Designing a nanobody against the signal recognition particle 19 kDa protein

A histidine on a beta strand offers a binder both its ring and its backbone, with a helix bearing charged and polar side chains nearby. This site belongs to the target, the signal recognition particle 19 kDa protein of a Candidatus Bathyarchaeota archaeon. All structures and binding changes here are computed, and none has been checked by measurement.

Target sequence: MRRRDEIVLWPAYFDLTKTRSQGRRVPKKLAKANPSVDDIAKALQSLNVPHRIVPDAAYPRIPYERKGMILVKKVMPKNKFIKEVAAKIESSRSISGARKT

Starting nanobody: QVQLVESGGGLVQAGGSLRLSCAASRRSLRYAQMAWFRQAPGKEREFVAKINYDGSSTTYGDSVKGRFTISRDKGKNTVYLQMDSLKPEDTAVYYCAAGRWYRPDNGESNFDYWGQGTQVTVSS

Backbone model:
Amino acid sequence: MRRRDEIVLWPAYFDLTKTRSQGRRVPKKLAKANPSVDDIAKALQSLNVPHRIVPDAAYPRIPYERKGMILVKKVMPKNKFIKEVAAKIESSRSISGARKT
Amino acid sequence: QVQLVESGGGLVQAGGSLRLSCAASRRSLRYAQMAWFRQAPGKEREFVAKINYDGSSTTYGDSVKGRFTISRDKGKNTVYLQMDSLKPEDTAVYYCAAGRWYRPDNGESNFDYWGQGTQVTVSS
């Protein structure tokens, strides 16, 4: 069970291919197709945020997908934090994509 | 039950090299940050090196930077410490440590699991 000072980040939160009812929590503009726990973890490392990868965890709304989750120490309201993480994922992806072919 | 087992310690001449290995018993530690610490007689345990879960980020203590290299083998849950240009001051028991949480600082409290240690002795 998750501790009170921890929040969970699920890949579905950031997934362009999911509807909000399926668990996306950011606008499509900030979302990425098929995001991974690695994508989220790299964003968290860049933000200097303590985190723990829990592989193979299943998002309750999509229990047949086991894409894992990330635990993060709570440092701000979850909704604001999710948007900051999403922006970092998108920012890194935009820079990387602009530099490759 | 998690076990970390260090190997590769021994006696070496100053200027020489050693390669330490640390084997982790559980595959779940493939997502752990891994580190090496060392403790010389009469001194506090000191941070040596840290590597994140995929090897993309490494951190070194100032006294070993440029001489030591940490690396990991994700397939076998093994972490290595290549120690080059060894000095008598590097003589210590070297400990492998694993933390399930990635944390930016290098404090001992960030690591949940510890090995028994392996002795490294560097002679003049």
């Amino acid at each position: 069970m998750r501790r009170r000072d921890e929040i969970v980040l699920w890949p579905a939160y950031f997934d362009l291919t999911k509807t909000r009812s399926q668990g996306r929590r950011v606008p499509k503009k900030l979302a990425k197709a098929n995001p991974s726990v690695d994508d989220i973890a790299k964003a968290l490392q860049s933000l200097n945020v303590p985190h723990r990868i829990v592989p193979d965890a299943a998002y309750p709304r999509i229990p047949y997908e086991r894409k894992g989750m990330i635990l993060v120490k709570k440092v701000m309201p979850k909704n604001k934090f999710i948007k900051e993480v999403a922006a970092k994922i998108e920012s890194s992806r935009s820079i990387s994509g602009a530099r490759k072919t | 039950q998690v076990q970390l087992v260090e190997s590769g310690g021994g006696l070496v001449q100053a200027g020489g090299s050693l390669r330490l290995s640390c084997a982790a018993s559980r595959r779940s530690l493939r997502y752990a940050q891994m580190a090496w610490f060392r403790q010389a007689p009469g001194k506090e345990r000191e941070f040596v090196a840290k590597i994140n879960y995929d090897g993309s980020s490494t951190t070194y203590g100032d006294s070993v930077k440029g001489r030591f290299t940490i690396s990991r083998d994700k397939g076998k849950n093994t972490v290595y410490l290549q120690m080059d240009s060894l000095k008598p001051e590097d003589t210590a028991v070297y400990y492998c440590a694993a933390g399930r949480w990635y944390r930016p600082d290098n404090g001992e409290s960030n690591f949940d699991y510890w090995g028994q240690g392996t002795q490294v002795t560097v002679s003049s």

Numbering runs sequentially along each chain and follows no antibody scheme. Target residues are always labelled as such; all others belong to the binder, whose binding loops are CDR1, CDR2 and CDR3. Each round mutates the best design so far, initially the starting nanobody.

Round 1. Is binding enhanced by Y31R in CDR1 with Y53W in CDR2?

Prediction: No, greatly diminished. Y31 originally rests against target I53 and P55, and Y53 against target A41 and I53. The variant cannot be placed reliably. A charged arginine may suit this nonpolar patch poorly, but the round does not separate the mutations.

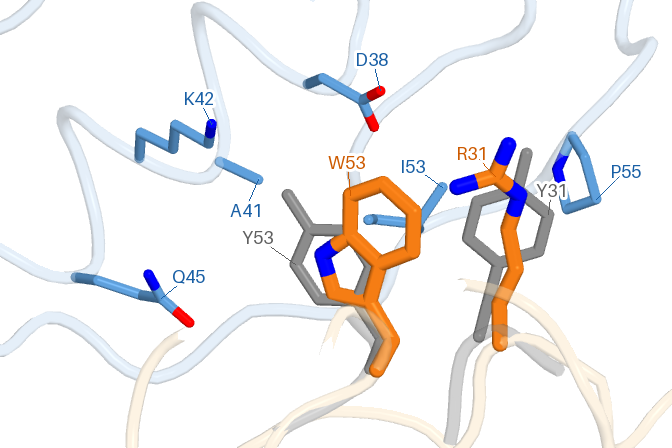
Y31R and Y53W overlaid on the earlier pose near target A41, I53 and P55, with old side chains gray, new ones orange and target residues blue. Only one of the repeated predictions is pictured each time, with dashes for its possible hydrogen bonds; the text follows the consensus of the predictions, so the two can differ.

Round 2. Does Y102R with P104I, both in CDR3, retain, exceed or fall short of the binding of the best design so far?

Prediction: It falls far short. Y102 lies against target Q45 and H51, pairing backbone to backbone with the histidine, while P104 meets target N48. No dependable binding mode remains. Losing the aromatic ring, the proline's rigidity or both may unsettle the loop.

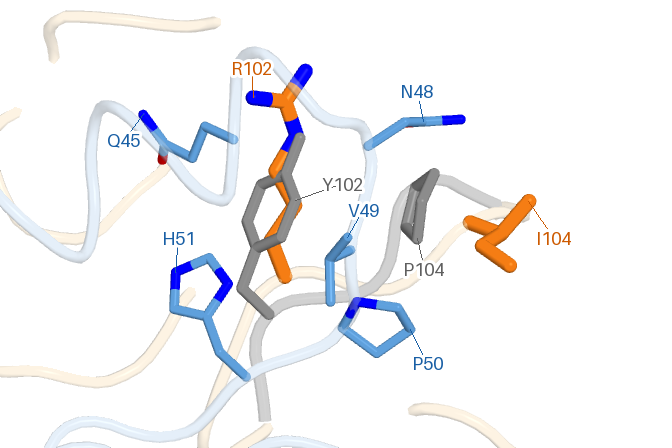
Y102R and P104I overlaid on the earlier pose near target Q45, N48 and H51.

Round 3. Where does R30D in CDR1 stand relative to the best design so far?

Prediction: Far behind. R30 has no lasting target contact, yet the variant's placement becomes uncertain. Target D56 is nearby, so the positive charge may help at a distance.

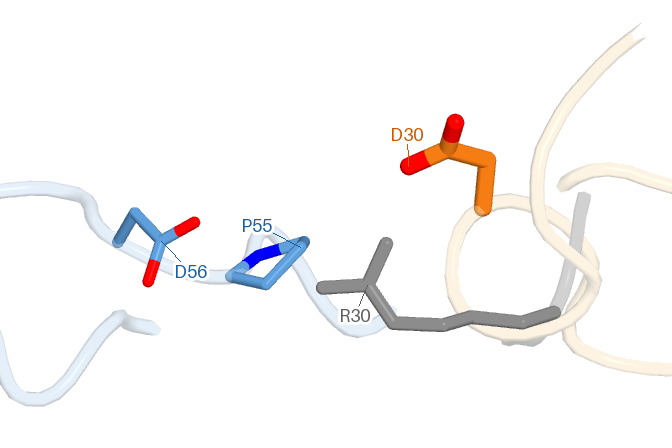
R30D overlaid on the earlier pose near target P55 and D56.

Round 4. Is binding enhanced by Y31W with Y102F?

Prediction: No, diminished. W31 still meets target I53 and P55, and F102 keeps the tyrosine's contacts, including the backbone bond. Y53 even gains a hydrogen bond to target D38. The contacts do not explain the decline.

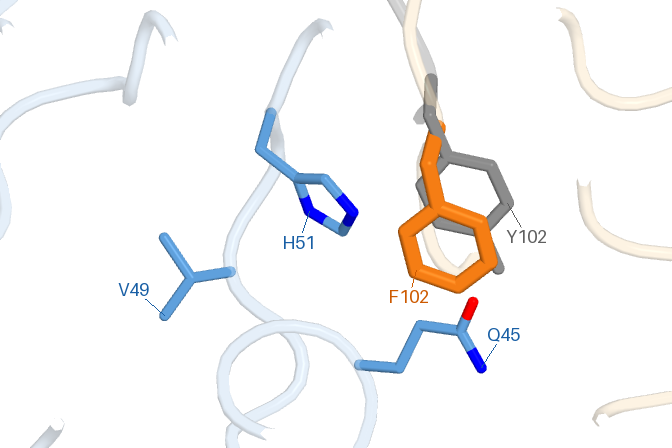
Y102F beside target Q45, V49 and H51.

Round 5. Does G107D in CDR3 retain, exceed or fall short of the best design's binding?

Prediction: It falls short. Neither residue steadily touches the target. Glycine allows backbone shapes that other residues resist, so the cost may lie in loop geometry.

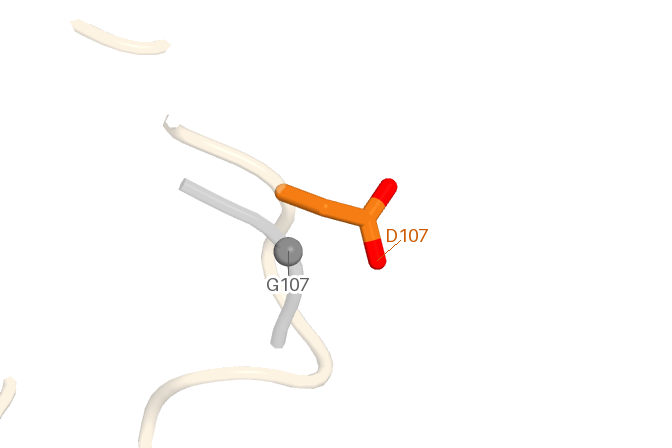
G107D, with no target residue close enough to draw.

Round 6. Where does R30E stand relative to the best design so far?

Prediction: Far behind. As with aspartate, no steady contact is there to lose, but the pose becomes unreliable. Acids of both lengths fare badly, suggesting that the charge reversal or the loss of arginine itself matters.

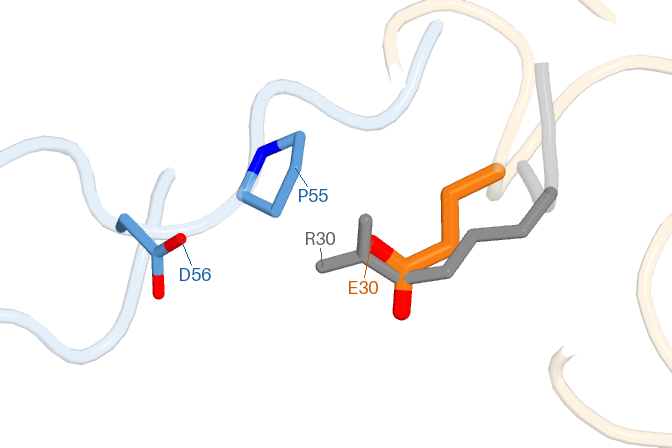
R30E overlaid on the earlier pose near target P55 and D56.

Round 7. Is binding enhanced by W101D in CDR3?

Prediction: No, greatly diminished. W101 nestles among target E6, P50, H51, R52, L71, V72 and K73, whereas the variant finds no convincing position. A small, charged aspartate probably cannot replace the broad ring covering this surface.

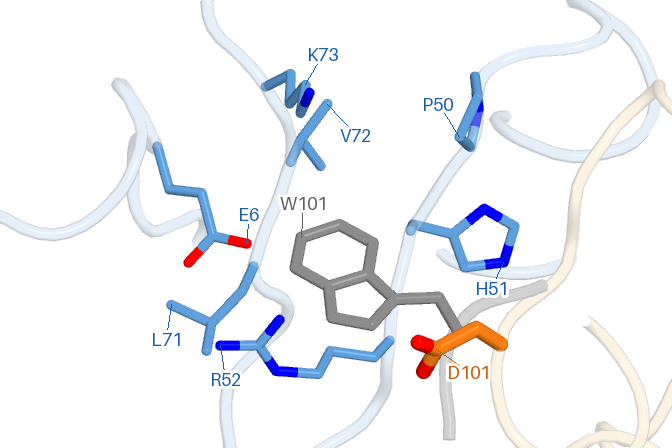
W101D among target E6, P50, H51, R52, L71, V72 and K73.

Round 8. Does Y53D with W101Y retain, exceed or fall short of the best design's binding?

Prediction: It falls far short. The ring against target A41 and I53 becomes an acid, the tryptophan becomes a smaller aromatic, and no trustworthy pose emerges. Either mutation could cost nonpolar contact.

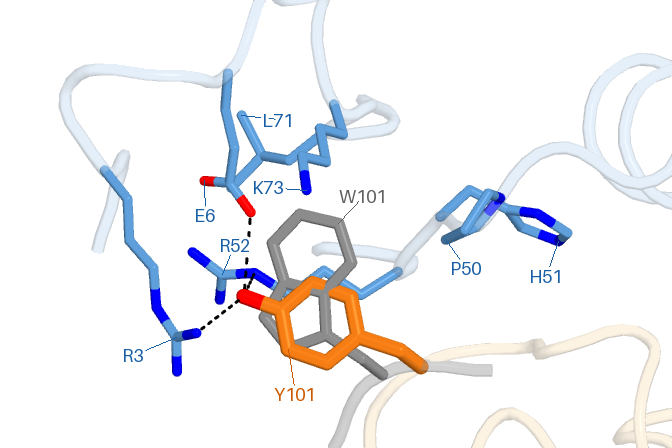
W101Y near target E6, P50, R52, L71 and K73.

Round 9. Where does W101Y with Y102T stand relative to the best design so far?

Prediction: Far behind. Both residues that meet target H51 shrink, and the complex is no longer well defined. Threonine could in principle keep the backbone bond, so lost side-chain coverage at either position is a plausible cause.

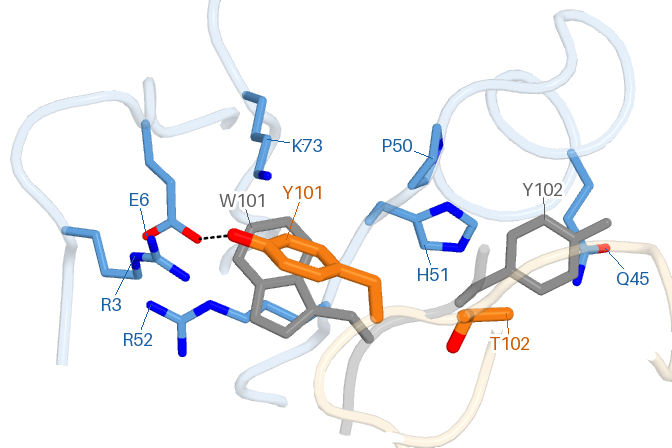
W101Y and Y102T near target Q45, P50, H51 and R52.

Round 10. Is binding enhanced by Y53R with the CDR3 mutation G99A?

Prediction: No, essentially unaltered. R53 keeps contact with target I53, gives up target A41, and forms a salt bridge with target D38 and a hydrogen bond to its backbone. However, D54 loses its salt bridge to target K42 and sits near the like-charged target D38. These changes may cancel. Position 99 has no steady contact either way, and neither mutation is kept.

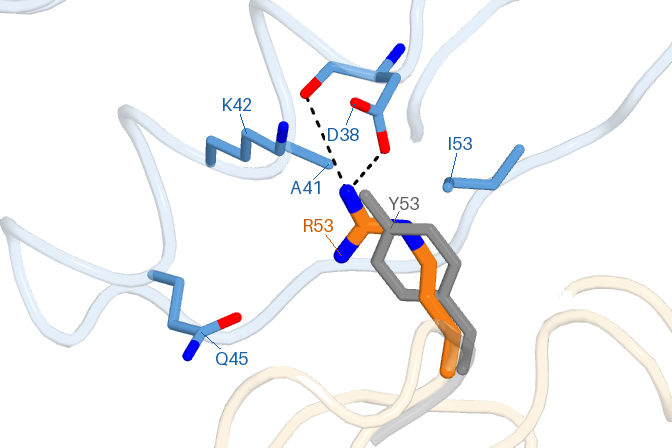
Y53R near target D38, A41, K42 and I53.

Round 11. Does Y31E with the CDR2 mutation S56A retain, exceed or fall short of the best design's binding?

Prediction: It falls short. Y31 covers target I53 and P55, while S56 only grazes target Q45. The variant's contacts are uncertain. An acid on that nonpolar patch is a plausible cost, though its effect is not isolated.

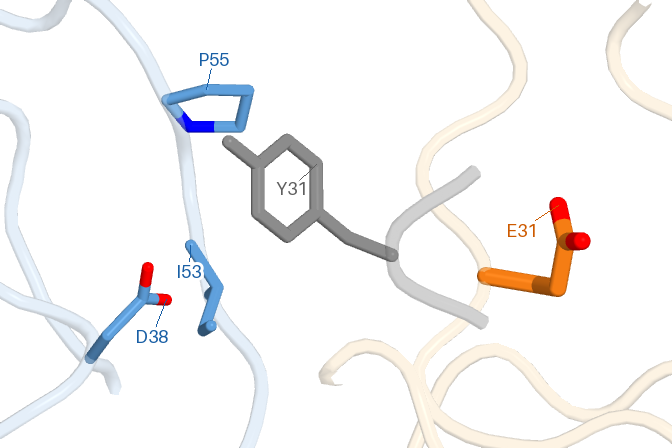
Y31E near target D38, I53 and P55.

Round 12. Where does Y31L with Y53W stand relative to the best design so far?

Prediction: About level. L31 loses the tyrosine's hold on target I53 and P55, but W53 spreads across target D38, A41 and I53, and S57 gains a hydrogen bond to target Q45. Gains may offset losses, and neither mutation is kept. Since round 1 also contains Y53W, its large decline points to arginine at position 31.

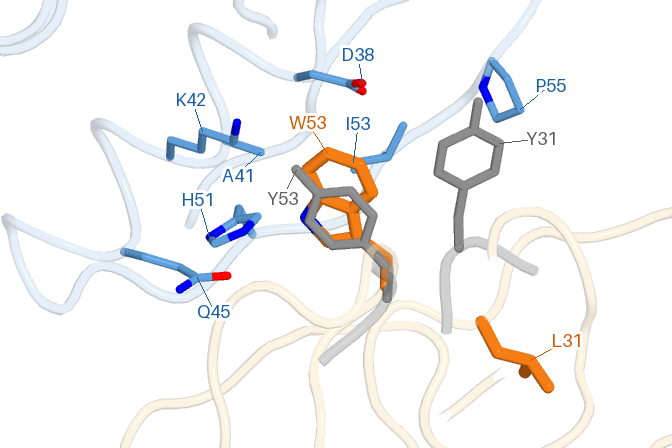
Y31L and Y53W near target D38, A41, I53 and P55.

Round 13. Is binding enhanced by R30S with P104Y?

Prediction: No, greatly diminished. The proline against target N48 and the arginine, which lacks a steady partner, are both gone, and the binder has no clear placement. Lost loop rigidity or lost positive charge could be responsible.

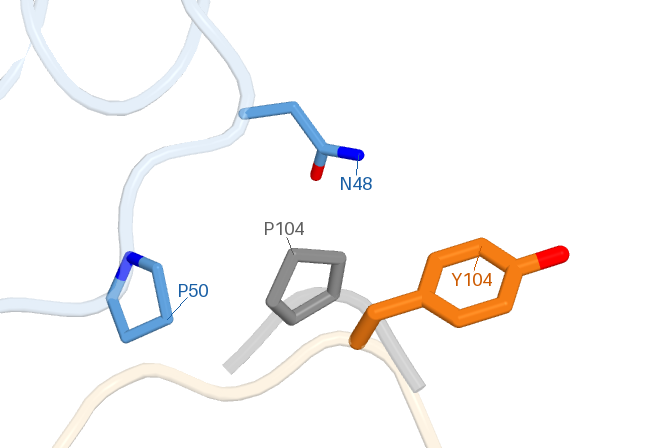
P104Y beside target N48 and P50.

Round 14. Does D112S in CDR3 retain, exceed or fall short of the best design's binding?

Prediction: It falls far short. D112 makes no persistent target contact, yet serine leaves the pose in doubt. The contacts offer no explanation, although the aspartate might support the loop's shape.

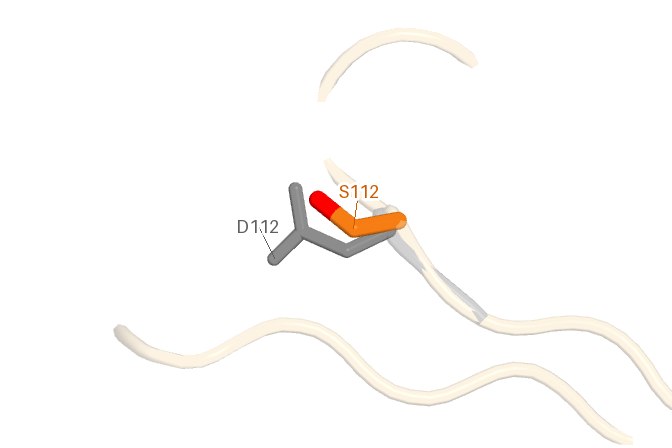
D112S overlaid on the earlier pose, with no target residue close enough to draw.

Round 15. Where does Y53F with the CDR3 mutation N110H stand relative to the best design so far?

Prediction: Ahead. F53 keeps target A41 and I53 and adds contact with target D38 and K42, perhaps because a ring without a hydroxyl settles more easily against the helix. Elsewhere, R30 forms a salt bridge with target D56, S57 hydrogen bonds to target Q45, and R103 meets target P50. Position 110 has no steady contact before or after, but could contribute indirectly. Both mutations carry forward.

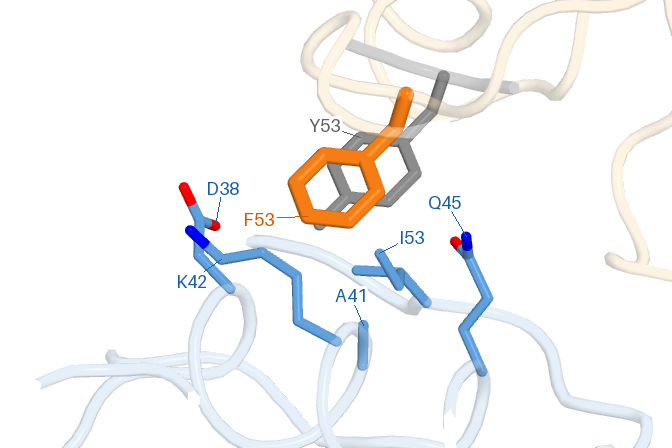
Y53F near target D38, A41, K42 and I53.

Round 16. Is binding enhanced by N52Y in CDR2?

Prediction: Yes, enhanced. N52 touches and hydrogen bonds to target Q45. Y52 instead lies against target K42, Q45 and H51, hydrogen bonding to that histidine and to the backbone of target A41. Its long ring and hydroxyl appear to bridge helix and strand, outweighing the loss of R103's contact with target P50. N52Y carries forward.

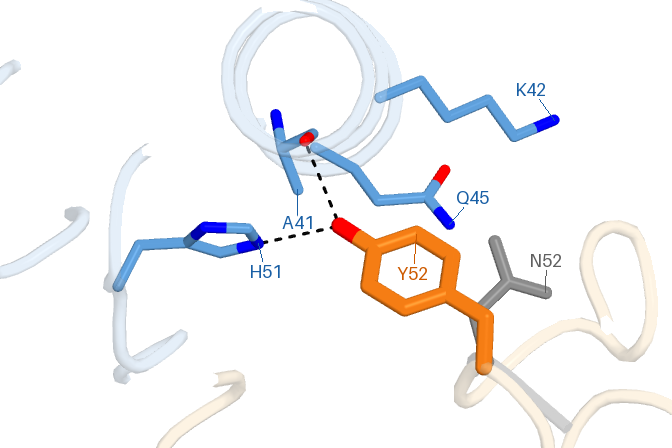
N52Y among target A41, K42, Q45 and H51.

Round 17. Does S56R with the CDR3 mutation R103Y retain, exceed or fall short of the best design's binding?

Prediction: It exceeds it. R103 sits near the similarly positive target K73, whereas Y103 rests on target P50, plausibly trading repulsion for ring-to-ring contact. S56 brushes target K42, and R56 has no steady partner. D54 now touches target K42 without a salt bridge, and framework K74 approaches that same positive charge. Neither mutation is tested alone, and both carry forward.

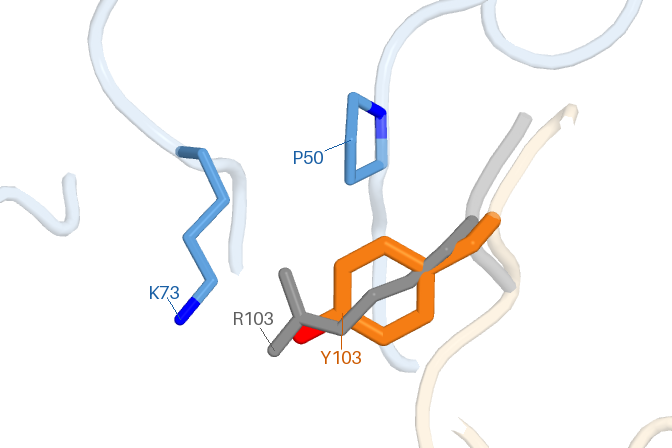
R103Y beside target P50 and K73.

Round 18. Where does Y52N with F53Y stand relative to the best design so far?

Prediction: Behind. N52 hydrogen bonds to target Q45 but gives up the links to target A41 and H51. Y53 trades close contact with target D38 for a hydrogen bond to it, while K74 loses a salt bridge to that aspartate. D54 and K74 leave target K42, and the positive R56 approaches it. The result fits a useful role for Y52, though the reversions are not separated. Neither is kept.

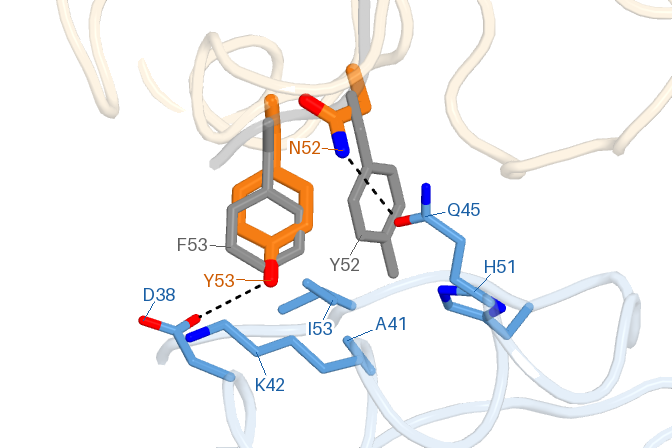
Y52N and F53Y near target D38, A41, Q45, H51 and I53.

The best design overall comes from round 17 and carries N52Y, Y53F, S56R, R103Y and N110H. It is predicted to bind far better than the start, with a confidently modelled interface.

Final sequence: QVQLVESGGGLVQAGGSLRLSCAASRRSLRYAQMAWFRQAPGKEREFVAKIYFDGRSTTYGDSVKGRFTISRDKGKNTVYLQMDSLKPEDTAVYYCAAGRWYYPDNGESHFDYWGQGTQVTVSS

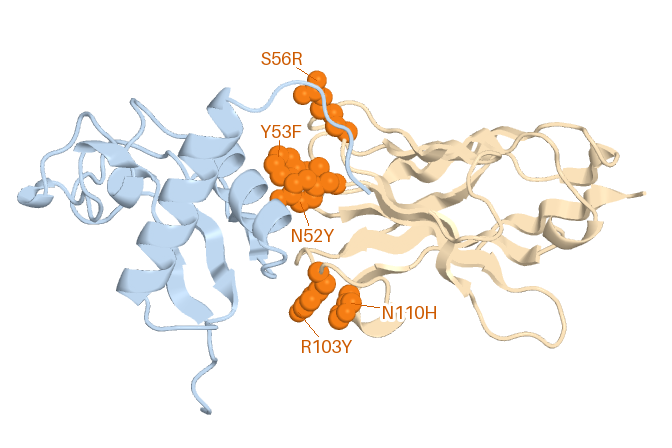
The whole final complex, with the target pale blue, the binder pale orange and side chains that differ from the start as orange spheres.

The predictions favor aromatic coverage of the target's strand and neighboring helix. In CDR3, that means a broad W101 between target P50, R52 and L71, Y102 pairing with the backbone of target H51, and Y103 and P104 against target P50. In CDR2, they favor a tyrosine at 52 that hydrogen bonds to both helix and strand, the only gain traced to a single mutation. Position 53 appears more tolerant, with phenylalanine over target A41 and I53 in the best design. In CDR1, they favor Y31 over target I53 and P55, with arginine at 30.

The predictions argue against acids at 30, 101 and 107 and against serine at 112, even though most of these positions start without steady target contacts. Less directly, paired mutations suggest avoiding charge at 31, smaller side chains at 101 and 102, replacement of P104, and a positive residue at 103 beside target K73.